# Fitting a helical minibinder to a bacterial sigma factor

Lysine and arginine pose a double problem for a binder: their charged tips favor water or an acidic partner, while their long stems can pack against nonpolar groups. This site, on an RNA polymerase sigma factor from Bacillota, mixes many such residues with aromatic and aliphatic side chains.

Target sequence: MKIDEDNFITQLKYKNSKALDFIVEEYSNIVFKIIRTVLNSNFHSQYVEECANDVFWSVWSNIDSFDENKGNFKHWIAAISKYKAIDYKRKLFKQNNIESIDDHILCGDTSIEKDFILNENKEEIFEVMNYMKKEDREIFIRRYFLDEKVENIAKILGVNRNLIDKRLSRGRKFLREKLILLKGEIL

Starting 93-residue minibinder: MDEEAQRIYNKLDALYILIRIFADDPLSEDELRQLRRNFEEVKSEVLFLFRDELRDPDIDEEERRQIEDDKDVIDIWVDEVEAMFDALEEEQD

Folding the sequences together gives this model.
């Protein structure tokens, strides 16, 4: 049976493996482009192919939840690609923190900040964030750049949720106060 | 993506992150208006970039395909950021 743009979603729902081959052929370029924008360092590059495989496997496993009447498949697979890549980035950030606890050396945290800084227009946000206290900046990165839930941040850092909420609120207030300079000069 | 498309993506991602940060503390109407203005400027940059690239008579079929793929990625993120603005603006109505 020929798989084409008119039937591949139905054939994915029937678990026809040729439909999986079709989406890999048709969507790999977009999937890899999205993953590389999130996993954008030399350290991250070794995980790009594995992440792409997880995207296609997630499509295969979850195609029954996709509704053609409510959405566009290209947007759907793009969202999956972005969130999978963020999951990888978050896991790699945790590994560096564990090594940092066992080791007083500068491994991991400097490279994570470099990844965020190397994005041209994010430099302005990180410039303001550099004036935050180190503890507040880490919580802010985990919450807003790595999409970690507050409960998980509290668990990782060994503190209660209320402390995390207070530090996030302080960081938001600080960033809001500084944004006038950013908006007036840059955006 | 090519360098210019990457620059536009980075601007969209910065807006996306700012909206997420301030979804926890609602923006003032002036702040929201300023972010919307910045977003409209980025949308104008998207329009200029891909119009100019696709008008180039010297691009071959593979180059055209790559430009169209970059445009597809950028258009998806524009749609996502637009939806976030729409949600914020409706909450303030």
């Amino acid at each position: 049976m020929k798989i084409d743009e008119d039937n591949f979603i139905t054939q994915l729902k029937y678990k026809n493996s040729k439909a999986l081959d079709f989406i890999v052929e048709e969507y790999s370029n977009i999937v890899f482009k999205i993953i590389r924008t999130v996993l954008n360092s030399n350290f991250h590059s070794q995980y790009v192919e594995e992440c792409a495989n997880d995207v296609f496997w997630s499509v295969w496993s979850n195609i029954d939840s996709f509704d053609e009447n409510k959405g566009n498949f290209k947007h759907w697979i793009a969202a999956i690609s972005k969130y999978k890549a963020i999951d990888y980035k978050r896991k790699l950030f945790k590994q560096n923190n564990i090594e940092s606890i066992d080791d007083h050396i500068l491994c991991g945290d400097t490279s994570i900040e470099k990844d965020f800084i190397l994005n041209e227009n994010k430099e302005e946000i990180f410039e303001v964030m550099n004036y935050m206290k180190k503890e507040d900046r880490e919580i802010f990165i985990r919450r807003y750049f790595l999409d970690e839930k507050v409960e998980n941040i509290a668990k990782i850092l060994g503190v209660n949720r209320n402390l995390i909420d207070k530090r996030l609120s302080r960081g938001r207030k600080f960033l809001r106060e500084k944004l006038i300079l950013l908006k007036g000069e840059i955006l | 993506m090519d360098e210019e498309a990457q620059r536009i993506y980075n601007k969209l991602d910065a807006l996306y992150i700012l909206i997420r940060i301030f979804a926890d503390d609602p923006l003032s109407e002036d702040e929201l208006r300023q972010l919307r203005r910045n977003f409209e400027e980025v949308k104008s940059e998207v329009l200029f970039l891909f119009r100019d690239e696709l008008r180039d008579p010297d691009i071959d079929e593979e180059e055209r395909r790559q430009i169209e793929d970059d445009k597809d990625v950028i258009d998806i993120w524009v749609d996502e950021v637009e939806a976030m603005f729409d949600a914020l603006e409706e909450e303030q109505d």

All structures and binding outcomes here are computational predictions, and none has been measured. Each trial is compared with the baseline, the best design so far.

## Trial 1: Q34N+W77I

In the binder's second helix, Gln34 only grazes target Leu187. In the third, Trp77 packs against target Ile34 and Lys82. Replacing them with asparagine and isoleucine is predicted to improve binding, and both substitutions enter the baseline.

Asn34 packs against Leu187 and hydrogen-bonds to its backbone, while Ile77 has no stable contact. The shorter amide may fit better, though this trial cannot separate the two changes.

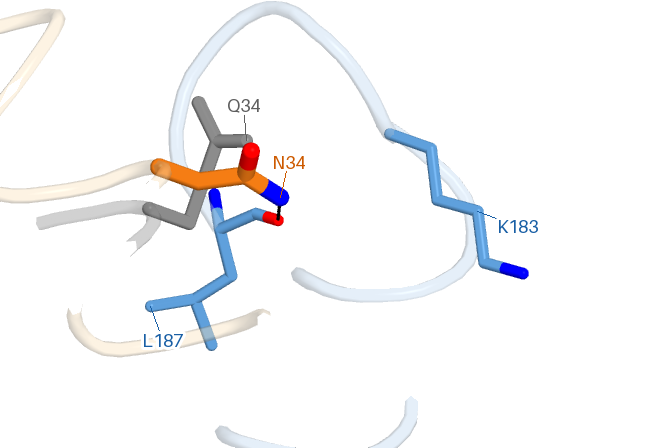
Q34N near target Lys183 and Leu187, with the old side chain gray, the new one orange and target residues blue. In every panel, a dashed line is a polar contact in that particular model; the discussion ignores those that don't recur across predictions.

## Trial 2: I76F

Ile76, in the binder's third helix, rests against target Lys74, His75 and Ala78. Phenylalanine here is superior by the score and is carried forward.

The ring gives up Lys74, keeps the other two contacts and adds target Ile34, Ala79 and Lys82. Small alanines probably leave room for a broad side chain that covers more nonpolar surface.

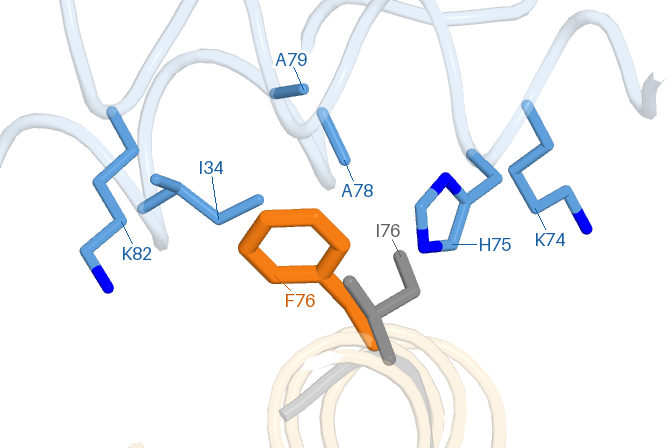
I76F with target Ile34, Lys74, His75, Ala78, Ala79 and Lys82.

## Trial 3: R7K+P26K

Arg7, in the binder's first helix, has no lasting target contact, while Pro26, in the following loop, hydrogen-bonds through its backbone to target Arg176. Lysine at both positions leaves the score about level, so the baseline stays.

Lys7 just brushes target Glu120, and Lys26 does the same to Arg176. Neither forms a salt bridge, and the lost hydrogen bond appears dispensable.

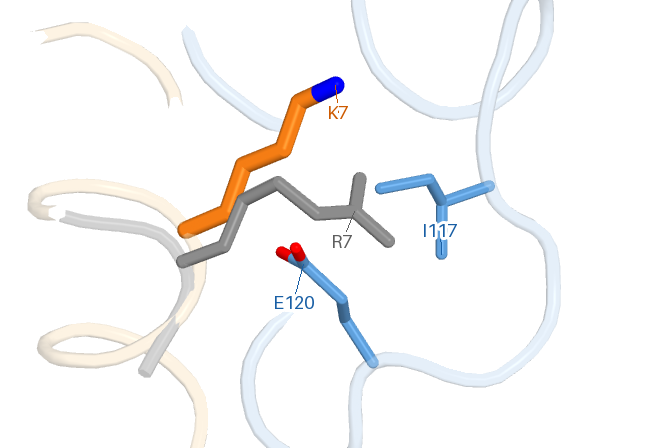
R7K near target Ile117 and Glu120.

## Trial 4: I77W

Binder Ile77 has no steady partner on the target. Restoring tryptophan makes little difference to predicted binding, and isoleucine stays.

Trp77 hydrogen-bonds to target Thr37 and packs on Lys82, while binder Arg20 loses its packing on target Tyr144. The tie hints that Asn34 supplied the earlier gain, although Phe76 has since changed the surroundings.

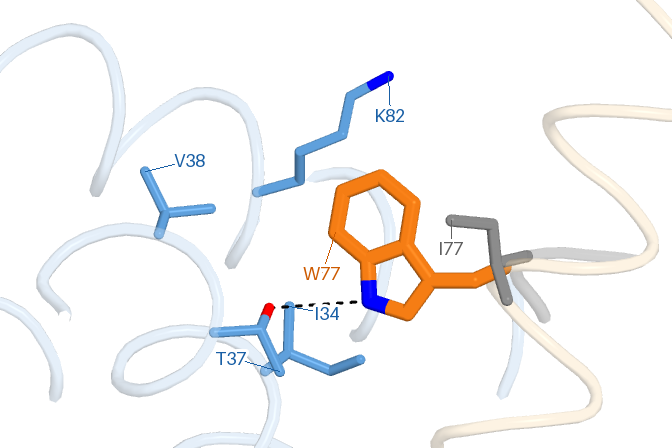
I77W with target Ile34, Thr37, Val38 and Lys82.

## Trial 5: F22M

Phe22, late in the binder's first helix, lies against target Arg172, Leu175, Arg176 and Leu187. Methionine scores about the same and is not adopted.

Of those partners, Met22 keeps only Leu187, while binder Asp24 trades its salt bridge to target Arg172 for packing on Tyr144. The ring may matter less than its contacts suggest.

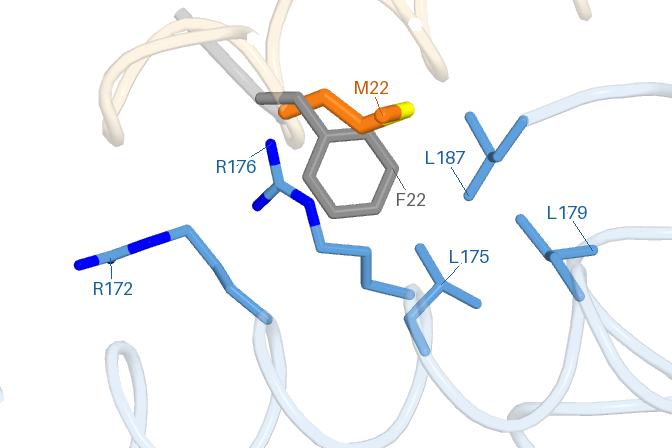
F22M with target Arg172, Leu175, Arg176, Leu179 and Leu187.

## Trial 6: I17L

Ile17, in the binder's first helix, touches target Phe145. With its isomer leucine, predicted binding is essentially unchanged, and the baseline holds.

Leu17 also reaches target Lys122, Ile125 and Tyr144, while binder Gln66 loses a backbone hydrogen bond to target Lys33. Touching more residues need not mean fitting better.

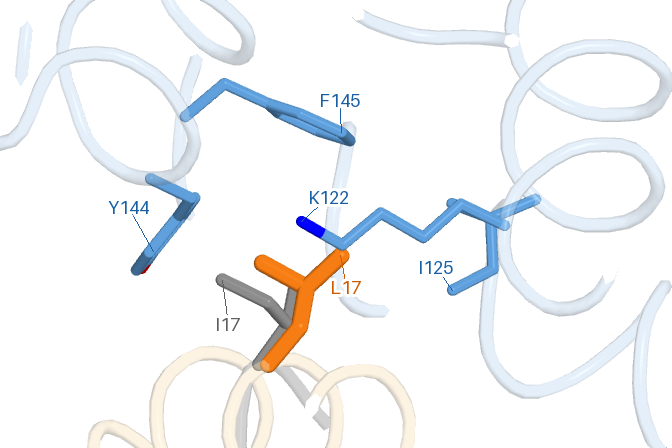
I17L with target Lys122, Ile125, Tyr144 and Phe145.

## Trial 7: V73Y

Val73, in the binder's third helix, packs against target Lys33 and Ile34. Tyrosine is predicted to impair binding severely, so valine remains.

Tyr73 contacts Ile34 and Thr37 but leaves Lys33. Binder Gln66 loses its hydrogen bonds to Lys33, and binder Tyr9 loses its bond to Thr37. The ring is probably too bulky here and displaces neighboring polar pairs.

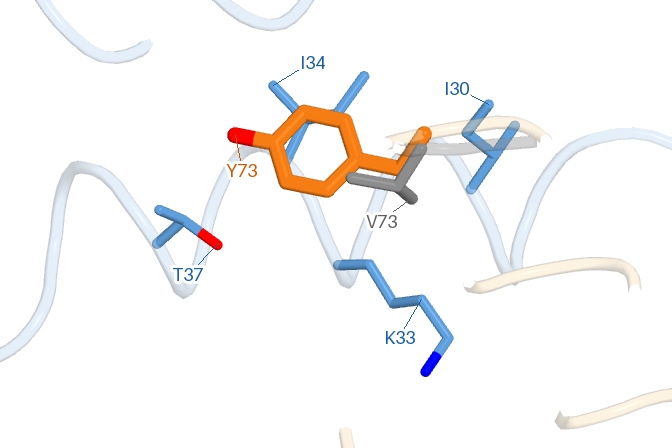
V73Y with target Ile30, Lys33, Ile34 and Thr37.

## Trial 8: N10R

Asn10, in the binder's first helix, packs against and hydrogen-bonds to Asn119 in a target loop. Arginine comes out roughly even and is set aside.

Arg10 keeps the packing without the hydrogen bond, which may be worth little because water can satisfy the same groups.

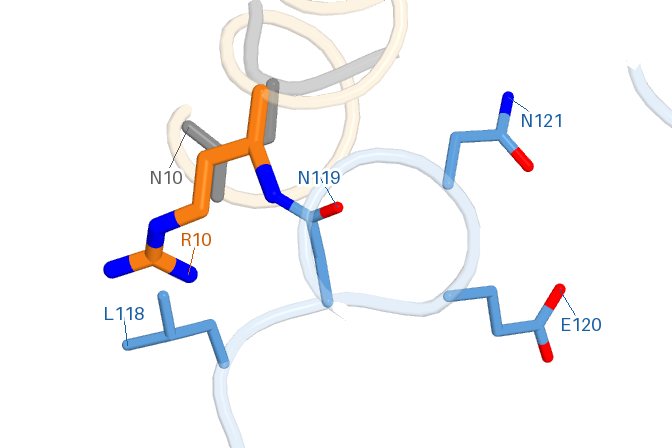
N10R beside target residues Leu118 to Asn121.

## Trial 9: R20K

Arg20, in the binder's first helix, forms a salt bridge with target Asp147, packs on Tyr144 and hydrogen-bonds to that residue's backbone. It also sits near the like-charged target Arg143. Lysine has no clear effect on the score, and arginine stays.

Lys20 preserves the favorable interactions and avoids the close approach to Arg143. Either long, positive side chain seems to serve.

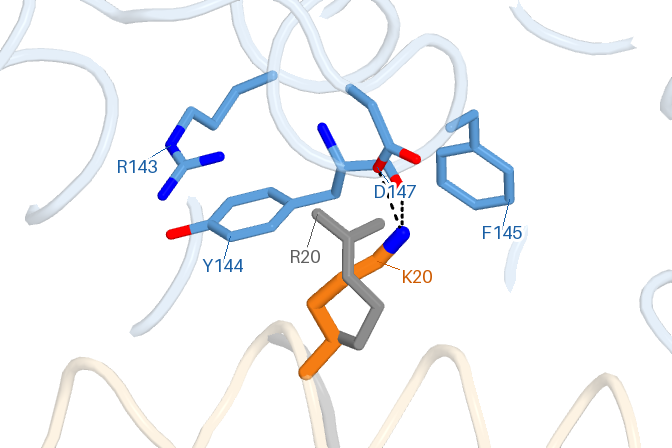
R20K with target Arg143, Tyr144, Phe145 and Asp147.

## Trial 10: I21V+F22A

Binder Ile21 sits among target Phe140, Tyr144, Arg172 and Leu175, next to Phe22 and its arginine and leucine partners. Shrinking the pair to valine and alanine leaves predicted binding about where it was, so neither is kept.

Val21 loses only Leu175, while Ala22 has no steady contact. Binder Asp24 switches its salt bridge from target Arg172 to Arg143, and binder Asn34 loses its hydrogen bond to target Leu187. The contacts do not explain why these losses are tolerated.

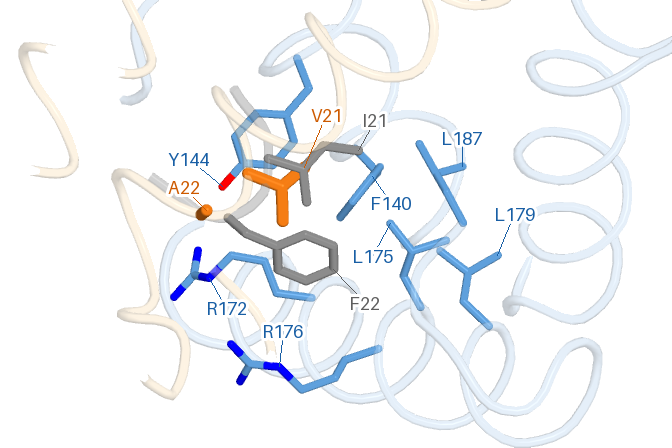
I21V+F22A with target Phe140, Tyr144, Arg172, Leu175, Arg176 and nearby leucines.

## Trial 11: A14Q

Ala14, in the binder's first helix, lies against target Asn121 and Lys122. Glutamine is neither superior nor inferior by the score, and alanine is retained.

Gln14 packs against and hydrogen-bonds to target Glu124 and Ile125. However, the salt bridges from binder Asp13 to target Lys122 and from binder Asp24 to target Arg172 disappear, possibly cancelling the gain.

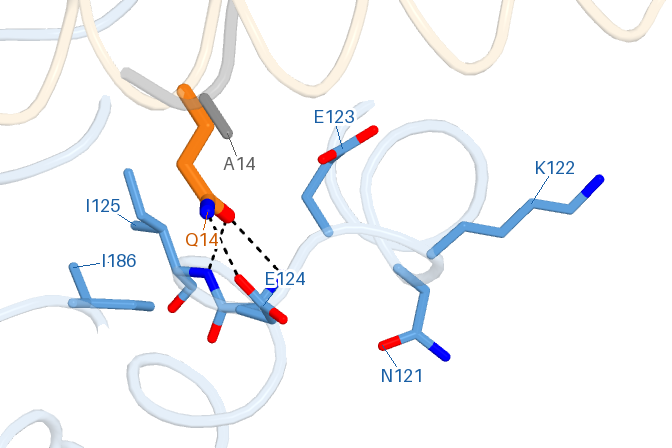
A14Q with target residues Asn121 to Ile125, and Ile186.

## Trial 12: D13T+R20F

On the binder's first helix, Asp13 pairs with target Lys122, and Arg20 engages target Asp147 and Tyr144. Threonine and phenylalanine in their places make a design far inferior by the score, and both are dropped.

Thr13 scarcely reaches Lys122, and Phe20 keeps only the packing on Tyr144. Both salt bridges vanish, along with Arg20's hydrogen bond and some more distant contacts. Since A14Q loses the Asp13 bridge without penalty, position 20 is the likelier cause, but neither substitution is tested alone.

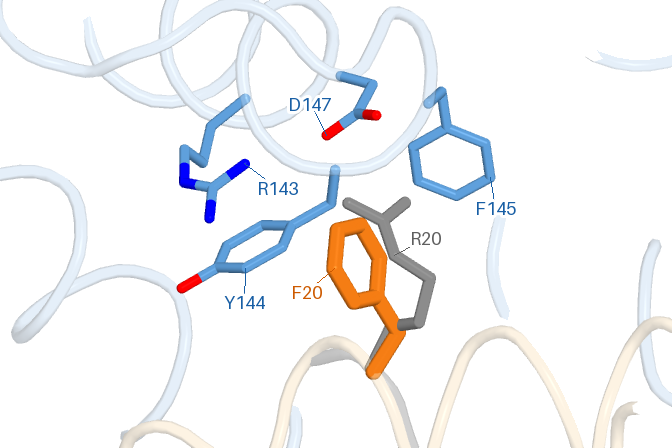
R20F with target Arg143, Tyr144, Phe145 and Asp147.

## Trial 13: L18E

Leu18, in the binder's first helix, packs against target Ile125. Glutamate barely moves the score, leaving the baseline in place.

Glu18 still touches Ile125 and adds a salt bridge to target Lys183, while binder Asp13 loses its bridge to target Lys122. One ion pair may simply replace another.

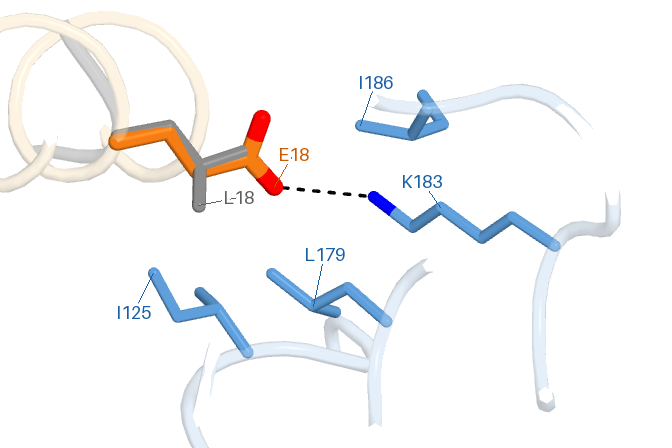
L18E with target Ile125, Leu179, Lys183 and Ile186.

## Trial 14: F22W

Binder Phe22 spans target Arg172, Leu175, Arg176 and Leu187. Enlarging it to tryptophan is predicted to leave binding much the same, so phenylalanine stays.

Trp22 exchanges Leu187 for Ile186 and keeps the rest, but binder Asp24 and Asp25 both lose their salt bridges to Arg172. This position seems to accommodate bulk without rewarding it.

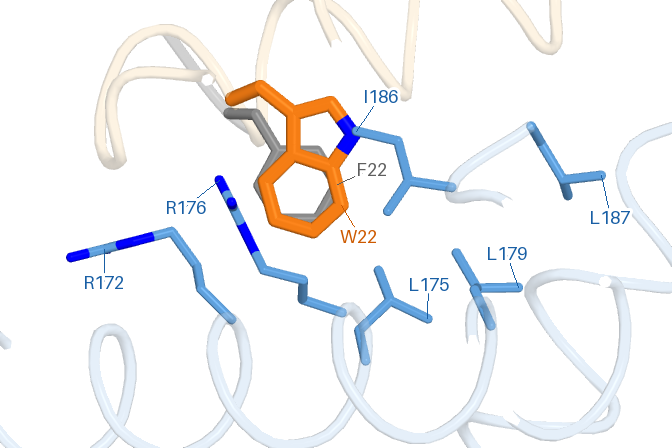
F22W with target Arg172, Leu175, Arg176, Leu179, Ile186 and Leu187.

## Trial 15: P26Y

Pro26, in the binder's loop, meets target Arg176 through a backbone hydrogen bond. Tyrosine gives a near tie and is not carried forward.

The bond survives, as it requires no particular side chain, and the ring finds no partner. Binder Asp24 and Asp25 lose their bridges to target Arg172, with Asp24 turning to Arg143 instead.

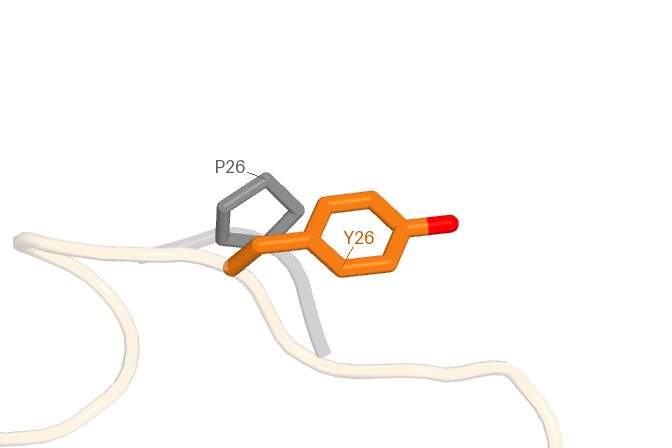
P26Y, with no target residue close enough to be drawn.

## Trial 16: F22Y

Tyrosine adds a hydroxyl to binder Phe22, the ring against target Arg172, Leu175, Arg176 and Leu187. Predicted binding holds steady, and the baseline is unchanged.

Tyr22 packs only on Arg176, and binder Asn34 loses its hydrogen bond to Leu187. Alongside the methionine, alanine and tryptophan results, this suggests a permissive position.

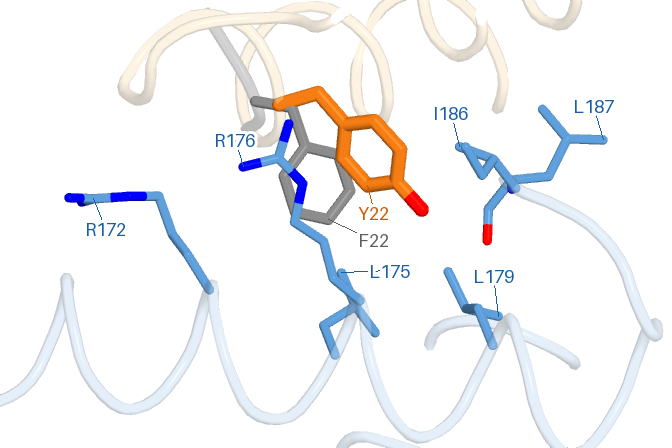
F22Y with target Arg172, Leu175, Arg176, Leu179, Ile186 and Leu187.

## The resulting design

The best design overall carries Q34N+I76F+W77I. It is far superior to the start by the score, and its interface is predicted with confidence.

Final sequence: MDEEAQRIYNKLDALYILIRIFADDPLSEDELRNLRRNFEEVKSEVLFLFRDELRDPDIDEEERRQIEDDKDVIDFIVDEVEAMFDALEEEQD

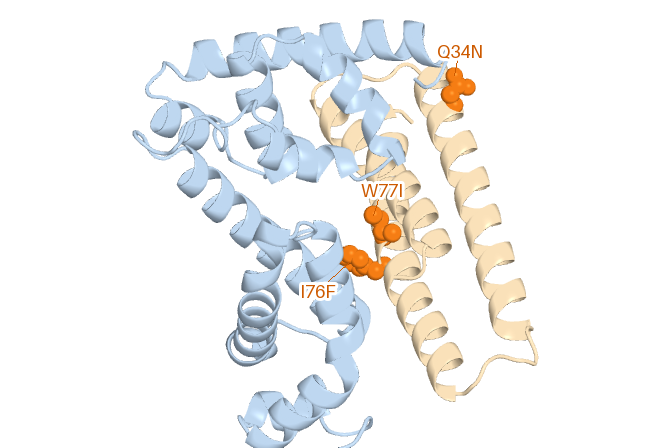
The final complex, with the target pale blue, the binder pale orange and the side chains that differ from the start as orange spheres.

## What this target wants

On the binder's third helix, the predictions favor an aromatic ring at position 76, over target Ala78 and Ala79, and a compact nonpolar residue at 73, beside target Lys33 and Ile34. Around them, binder Asp70, Asp72 and Glu80 pair with target lysines, though these acids are never varied.

On the first helix, the modelled interface relies on aliphatic side chains at 17 and 21 against the target's aromatic patch, and a long positive residue at 20 facing target Asp147. Asparagine at binder position 34 accompanies a predicted gain, although its hydrogen bond can be lost without penalty. Binder positions 22, 26 and 77 tolerate quite different side chains.

The predictions argue against a bulky ring at 73 and against removing the charges at 13 and 20 together. They also give little reason to add contacts that merely displace existing ones.